Researcher: The target is shikimate kinase from a Bacteroidota bacterium, an enzyme that phosphorylates shikimate on the way to aromatic amino acids. The site is a mixed one. Its helices carry acidic side chains beside a greasy strip, with a histidine and an arginine close by, and the neighbouring loops add a lysine and an exposed phenylalanine. How does one small binder satisfy all of that at once?

Modeller: It has to pair charges where they sit and still cover the greasy parts. Everything here is computed, not measured: the structures are predicted, and each outcome is a score of the modelled interface. Whether any design really binds is unknown.

Researcher: These are the sequences, each numbered sequentially along its chain. The binder is a nanobody.
Target, shikimate kinase: MSKPVFLIGYMGSGKSTAGRKLARMLGYAFEDTDELIASMTGKTIEEIFDSEGEDAFRILEHSVIRSLAGRVNTVIATGGGAPCYFDNLSLMQRSGITVYIKLNPVSIVKRLSQSKTNRPLIKKIGHDQLLPWVTRHLEQRALFYEKAHIIFKGENPDLNELAGQIKSFRP
Binder, starting nanobody: QVQLVESGGGLVQVGGSLRLSCVVSGSVSNIVSMGWYRQAPGKRREMVADITVDGYRYYAGSVKGRFTISRDNAKKTSYLQMNNVKPEDTGVYYCRLLSRNSYWGQGTQVTVSS

A model of the two together, with the target as the first chain:
Amino acid sequence: MSKPVFLIGYMGSGKSTAGRKLARMLGYAFEDTDELIASMTGKTIEEIFDSEGEDAFRILEHSVIRSLAGRVNTVIATGGGAPCYFDNLSLMQRSGITVYIKLNPVSIVKRLSQSKTNRPLIKKIGHDQLLPWVTRHLEQRALFYEKAHIIFKGENPDLNELAGQIKSFRP
Amino acid sequence: QVQLVESGGGLVQVGGSLRLSCVVSGSVSNIVSMGWYRQAPGKRREMVADITVDGYRYYAGSVKGRFTISRDNAKKTSYLQMNNVKPEDTGVYYCRLLSRNSYWGQGTQVTVSS
Repeated sequence: MSKPVFLIGYMGSGKSTAGRKLARMLGYAFEDTDELIASMTGKTIEEIFDSEGEDAFRILEHSVIRSLAGRVNTVIATGGGAPCYFDNLSLMQRSGITVYIKLNPVSIVKRLSQSKTNRPLIKKIGHDQLLPWVTRHLEQRALFYEKAHIIFKGENPDLNELAGQIKSFRP
Repeated sequence: QVQLVESGGGLVQVGGSLRLSCVVSGSVSNIVSMGWYRQAPGKRREMVADITVDGYRYYAGSVKGRFTISRDNAKKTSYLQMNNVKPEDTGVYYCRLLSRNSYWGQGTQVTVSS
């Protein structure tokens, strides 16, 4: 039985898409923490932030990550902020393998601009300011992401290579 | 009907101690946590401490080591023990019960004086 694989990385890095493919290649189950939170509450992530506040979302997120830490043979995609709050990063590293799906800021902006779920963020920040904002925000969060056990390039990813790195990983 | 009632607020001298209580009446399913928040004049409400149903405790950096959160499930009560209080601890303290939704108390005033 293998410890869980936690995918971390900025919004727009494709953690769920890559995670589902990776799980199939490994013969593992797949979970997404944001989907679990939404299922638990009957609310979208945006609705939780608006009605309950970010603190509530971070508490829910931490609760879900704690419940998944005991899983085996599972790939878990986490929200972009998850490693940055509470003891989430250390918990994931103690209980499983952490994989940072790394994109540069230009790649992130391109993917966010093509996503329907990020239109409110883009409208709030403004198109001209999106790249500078993402660059600065990613720099702050990279302090957490770069501590992952495996750092994996998210542009044109070779998931066979990633599966191999996971299978051979020794803590 | 779910109601949260805070008590134990009041005037306390710098370096002193105070214990806040939050009693929950009514039934709530799928409880995730109970927490304490505070709001100083002119500032946003901020989390002070939180305790999850499985016993994990969170503390804001400004109160860590001085405040302790606990709960008594039999009495449906959450406690915030405030030790070595500072002037910046002054504010209205609110209890929160988190499930699918948040439930809030009405608040209790804590004033730290020299």

Researcher: The starting nanobody is our first working design. In its CDR2, Tyr58 lies against the target's Phe86. What does Y58I do?

Modeller: Computed binding goes down, so the working design stays as it is. Ile58 touches the target's Ile59 and His62 as well as Phe86, but the binder shifts. Arg96 loses its hydrogen bond to the Glu52 backbone, and Leu98 leaves Ala56 and Ile59. Isoleucine is greasy but not aromatic, which probably makes it a poorer partner for Phe86.

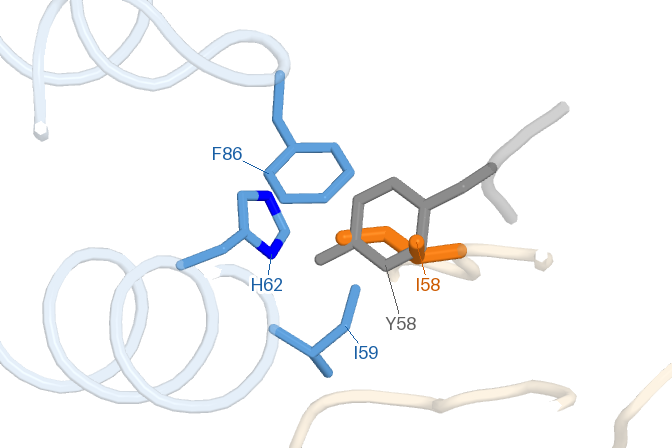
Y58I, with the old side chain in gray, the new one in orange and the target's Ile59, His62 and Phe86 in blue. Dashes in these pictures mark polar contacts in a single prediction; the discussion ignores those that don't recur across predictions.

Researcher: Now CDR3. The Arg100 side chain hydrogen-bonds to the backbone of the target's Thr41. What if it is cut short with R100S?

Modeller: Computed binding holds about level, and the mutation is not carried forward. Ser100 rests against Thr41 without the hydrogen bond. Perhaps the arginine, despite its length and charge, contributes little here.

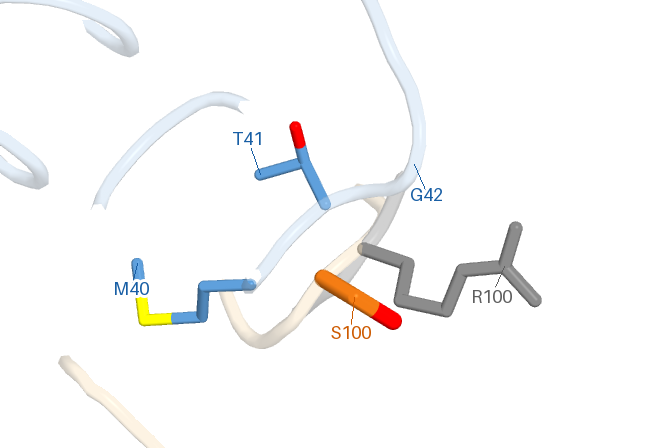
R100S beside the target's Met40, Thr41 and Gly42.

Researcher: The next variant pairs S33R in CDR1 with S102N in CDR3. Ser33 only grazes the target's Ile59, while Ser102 hydrogen-bonds to Glu52 through both its backbone and its side chain.

Modeller: Computed binding goes down sharply, and the working design is unchanged. The prediction no longer settles on a reliable placement, so there are no new contacts to read. A long, charged arginine beside greasy Ile59 is a plausible problem, but the two mutations can't be separated.

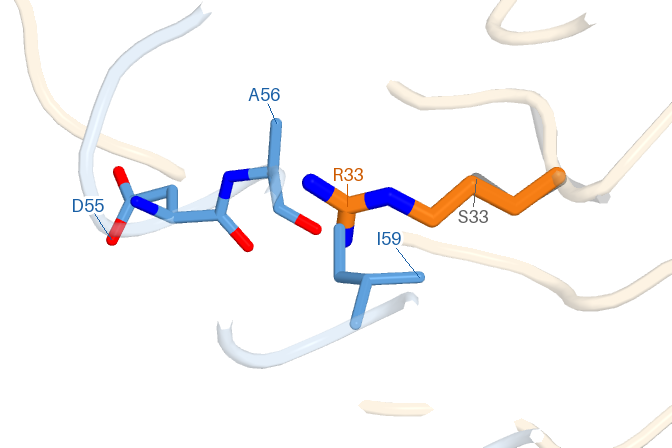
S33R, with the variant laid onto the earlier design's pose, near the target's Asp55, Ala56 and Ile59.

Researcher: Thr52, in CDR2, has no steady contact with the target. Does T52V give it one?

Modeller: Only a faint one, and computed binding goes down, so threonine stays. Val52 brushes the target's Ser63 and Arg66. Elsewhere Tyr58 gains Ile59 and Arg96 gains a salt bridge with Glu52, but Tyr56 loses Asp87 and Leu98 loses Ile59. Valine is about threonine's size and can't hydrogen-bond through its side chain, so it likely offers these polar neighbours little.

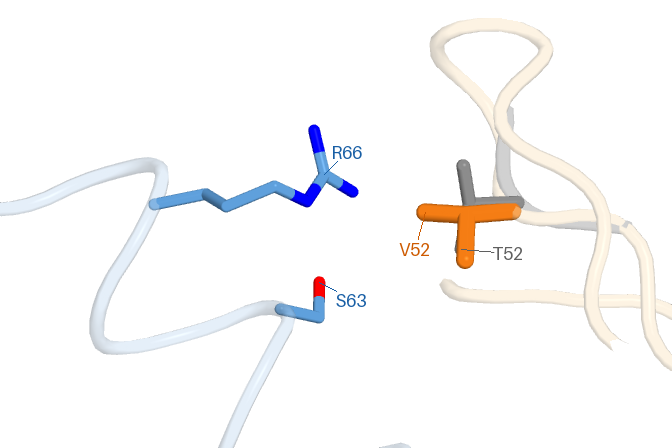
T52V, with the old binder laid onto the new pose, near the target's Ser63 and Arg66.

Researcher: Back to position 100, where arginine holds the Thr41 backbone and serine makes no difference. What about an aromatic, R100Y?

Modeller: Computed binding goes up, and R100Y joins the working design. Tyr100 lies against the target's Met40 and Thr41, and its own backbone hydrogen-bonds to Lys43. Arg96 also gains a salt bridge with Asp55. The likely advantage is the broad aromatic ring, which covers surface that serine is too small to reach.

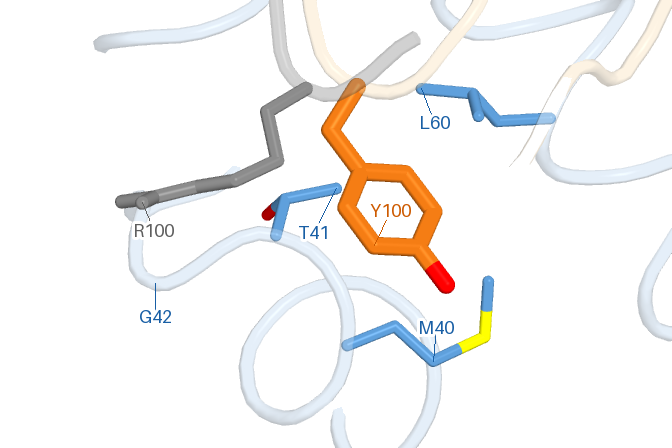
R100Y beside the target's Met40, Thr41, Gly42 and Leu60.

Researcher: With Tyr100 in place, Ser33 still just skims Ile59. Can S33L fill that spot with something greasy?

Modeller: It does make contact, with the target's Ile59 and Leu60, yet computed binding goes down and the mutation is dropped. The binder shifts. Val32 reaches Met40, Tyr56 reaches Arg66 and Tyr58 reaches Ile59, while Tyr37 loses Asp55 and Tyr56 loses both Phe86 and Asp87. Leucine's extra bulk may be what pushes the binder out of place.

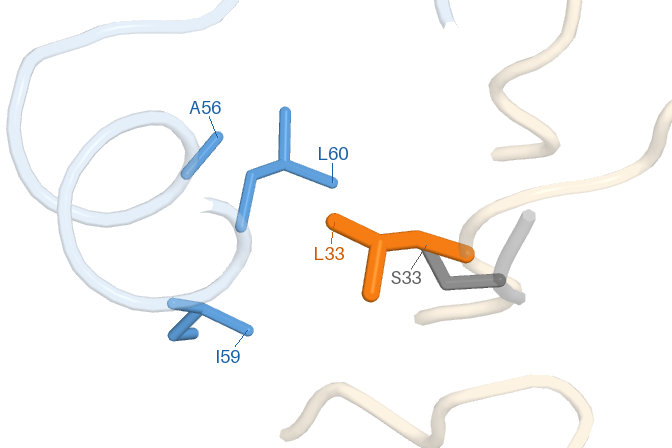
S33L, with the old binder laid onto the new pose, near the target's Ala56, Ile59 and Leu60.

Researcher: Then a pair, D54Q in CDR2 and N101M in CDR3. Asp54 forms a salt bridge with the target's Arg66, and Asn101 hydrogen-bonds to Lys43.

Modeller: Computed binding goes down steeply, and both original residues remain. No trustworthy placement emerges. Glutamine has no charge to offer Arg66 and methionine can't replace asparagine's hydrogen bond, so either could be at fault; the pair doesn't say which.

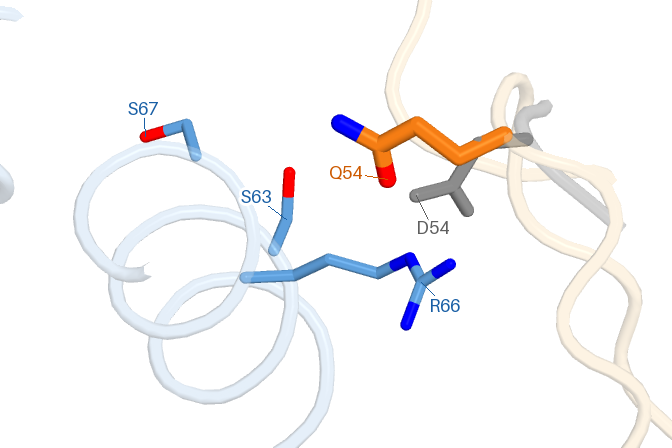
D54Q near the target's Ser63, Arg66 and Ser67.

Researcher: Another pair, D50F with R96L. Asp50, in CDR2, touches the target's Ile59. Arg96, in CDR3, hydrogen-bonds to the Glu52 backbone and pairs with Asp55.

Modeller: Computed binding goes down, and neither mutation is kept. Phe50 covers Ile59 and Phe86, but Leu96 holds nothing steadily, and Tyr37 loses Asp55. Leucine has no charge to offer the acidic residues, which may outweigh what phenylalanine gains, though the two are tested only together.

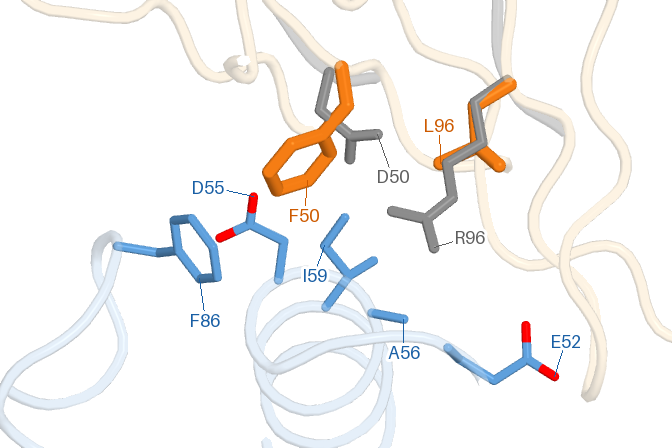
D50F and R96L near the target's Glu52, Asp55, Ala56, Ile59 and Phe86.

Researcher: What about a subtle change? Leu98, in CDR3, sits against the target's Ala56 and Ile59, and L98I keeps it greasy.

Modeller: Computed binding goes down by a large margin, so leucine stays. The model finds no dependable placement for the variant. The two side chains have the same size and differ only in where they branch, so shape may matter here, but the contacts don't explain so large a drop.

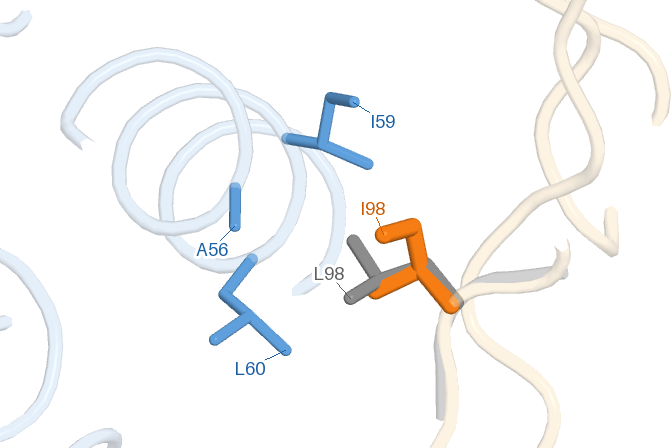
L98I, with the variant laid onto the earlier design's pose, near the target's Ala56, Ile59 and Leu60.

Researcher: Next come two acids in CDR3, R96D and S99D. Arg96 still has its Glu52 and Asp55 contacts, and Ser99 just brushes the target's Leu60.

Modeller: Computed binding goes down dramatically, and the working design stands. Again the placement can't be relied on. Asp96 would put negative charge where the target already has Glu52 and Asp55, so repulsion is a reasonable suspicion, but S99D may share the blame.

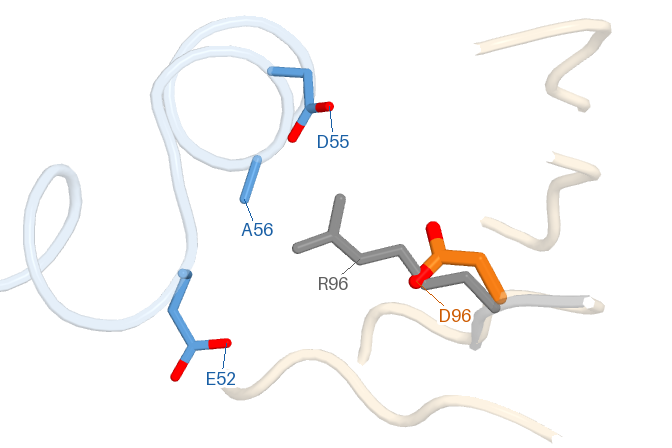
R96D, with the variant laid onto the earlier design's pose, near the target's Glu52, Asp55 and Ala56.

Researcher: Tyr58 again, still against Phe86. How does the small, polar Y58S compare?

Modeller: Computed binding goes down, and tyrosine keeps its place. Ser58 still touches the target's Phe86, and that contact is the only one to read. A small side chain without a ring probably covers much less of the phenylalanine, which fits with isoleucine also falling short.

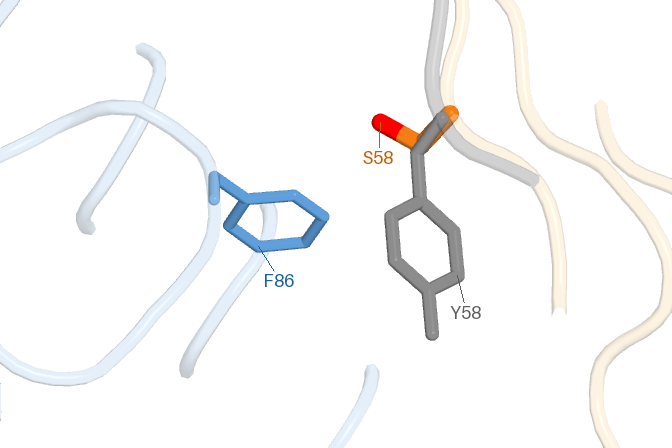
Y58S beside the target's Phe86.

Researcher: And Asn101 by itself? It hydrogen-bonds to the target's Lys43, and N101W swaps it for a large aromatic.

Modeller: Computed binding goes down heavily, and asparagine stays. The prediction can't place the variant with any confidence. Tryptophan is far bulkier and lacks asparagine's amide, so crowding and a lost hydrogen bond are both plausible.

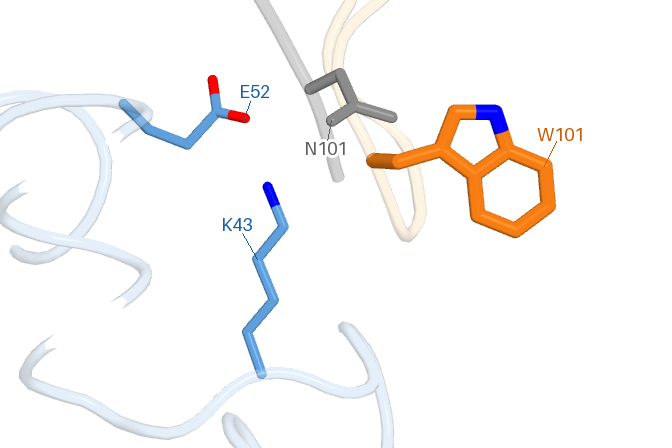
N101W near the target's Lys43 and Glu52.

Researcher: Now two CDR2 mutations together, T52R and R57T. Thr52 makes only slight contact with the target's His62, and Arg57 has no steady contact.

Modeller: Computed binding goes up by a large margin, and both mutations enter the working design. Arg52 spreads over the target's Ile59, His62 and Phe86 and hydrogen-bonds to His62. Thr57 touches nothing steadily. There are costs: Asp50 loses Ile59, and Arg96 loses its salt bridge with Asp55. Arginine's length and polar end likely help, but no variant tests T52R without R57T.

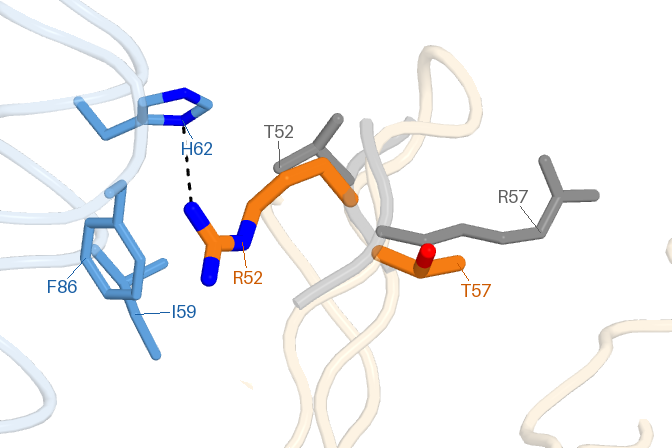
T52R and R57T near the target's Ile59, His62 and Phe86.

Researcher: With Arg52 present, try S33F and Y58R. Ser33 still grazes Ile59, and Tyr58 still covers Phe86.

Modeller: Computed binding goes down severely, and neither is adopted. No firm placement results. Phe33 brings bulk to a spot where leucine also does poorly, and Arg58 gives up the ring facing Phe86. Either may contribute.

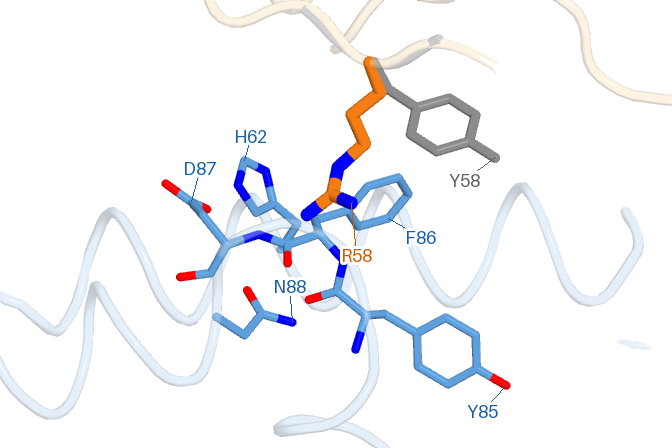
Y58R, with the variant laid onto the earlier design's pose, near the target's His62, Tyr85, Phe86, Asp87 and Asn88.

Researcher: And Y56H with S102P? Tyr56, in CDR2, touches the target's His62, Phe86 and Asp87, and its side chain hydrogen-bonds to the Asp87 backbone. Ser102 keeps its two hydrogen bonds to Glu52.

Modeller: Computed binding goes far down, and the working design is unchanged. The variant has no pose worth reading. Proline has no backbone N-H and no hydroxyl, so the Glu52 bonds are at risk, while histidine is a smaller ring than tyrosine. The pair hides which matters more.

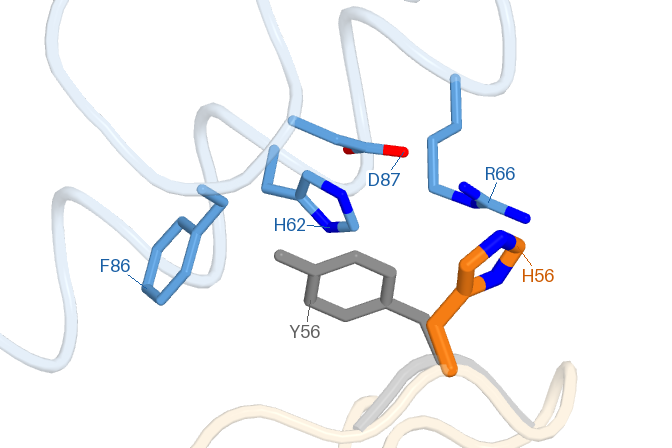
Y56H, with the variant laid onto the earlier design's pose, near the target's His62, Arg66, Phe86 and Asp87.

Researcher: So where does the working design end up?

Modeller: It carries R100Y, T52R and R57T, and it is the best of all the variants, with computed binding far above the start.
Final binder: QVQLVESGGGLVQVGGSLRLSCVVSGSVSNIVSMGWYRQAPGKRREMVADIRVDGYTYYAGSVKGRFTISRDNAKKTSYLQMNNVKPEDTGVYYCRLLSYNSYWGQGTQVTVSS

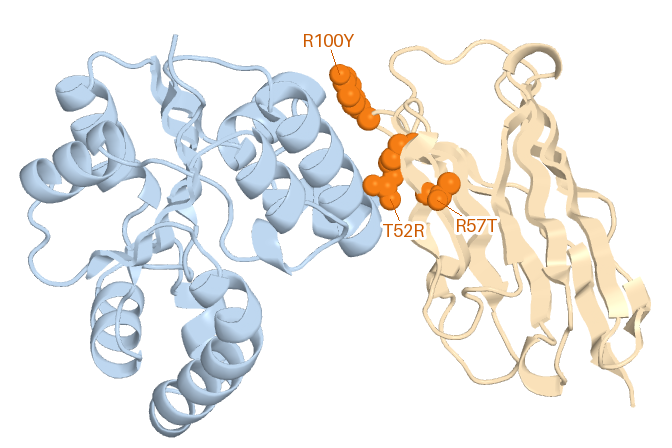
The whole final complex, with the target in pale blue, the binder in pale orange and the side chains that differ from the start as orange spheres.

Researcher: What does this target want from a binder, then?

Modeller: The predictions favor an aromatic at position 100, lying over Met40 and Thr41, and a tyrosine at 58 against Phe86, where isoleucine and serine each fall short. They favor a long, polar arginine at 52, reaching Ile59, His62 and Phe86, with the caution that it arrives alongside R57T; valine there does worse. Leucine at 98 suits Ala56 and Ile59, and even isoleucine is a poor substitute. Asparagine at 101 suits Lys43, and tryptophan does not replace it.

Researcher: And the positions tested only in pairs?

Modeller: Those lessons are softer. Keeping Asp54 for Arg66, Arg96 for the Glu52 backbone, Tyr56 for His62, Phe86 and Asp87, and Ser102 for Glu52 agrees with every result, but none of them is tested alone. What to avoid is bulk at 33, where leucine alone lowers computed binding, and probably acid at 96, facing Glu52 and Asp55. Nor is adding contacts enough: Y58I and S33L both gain some, yet the binder shifts and loses others.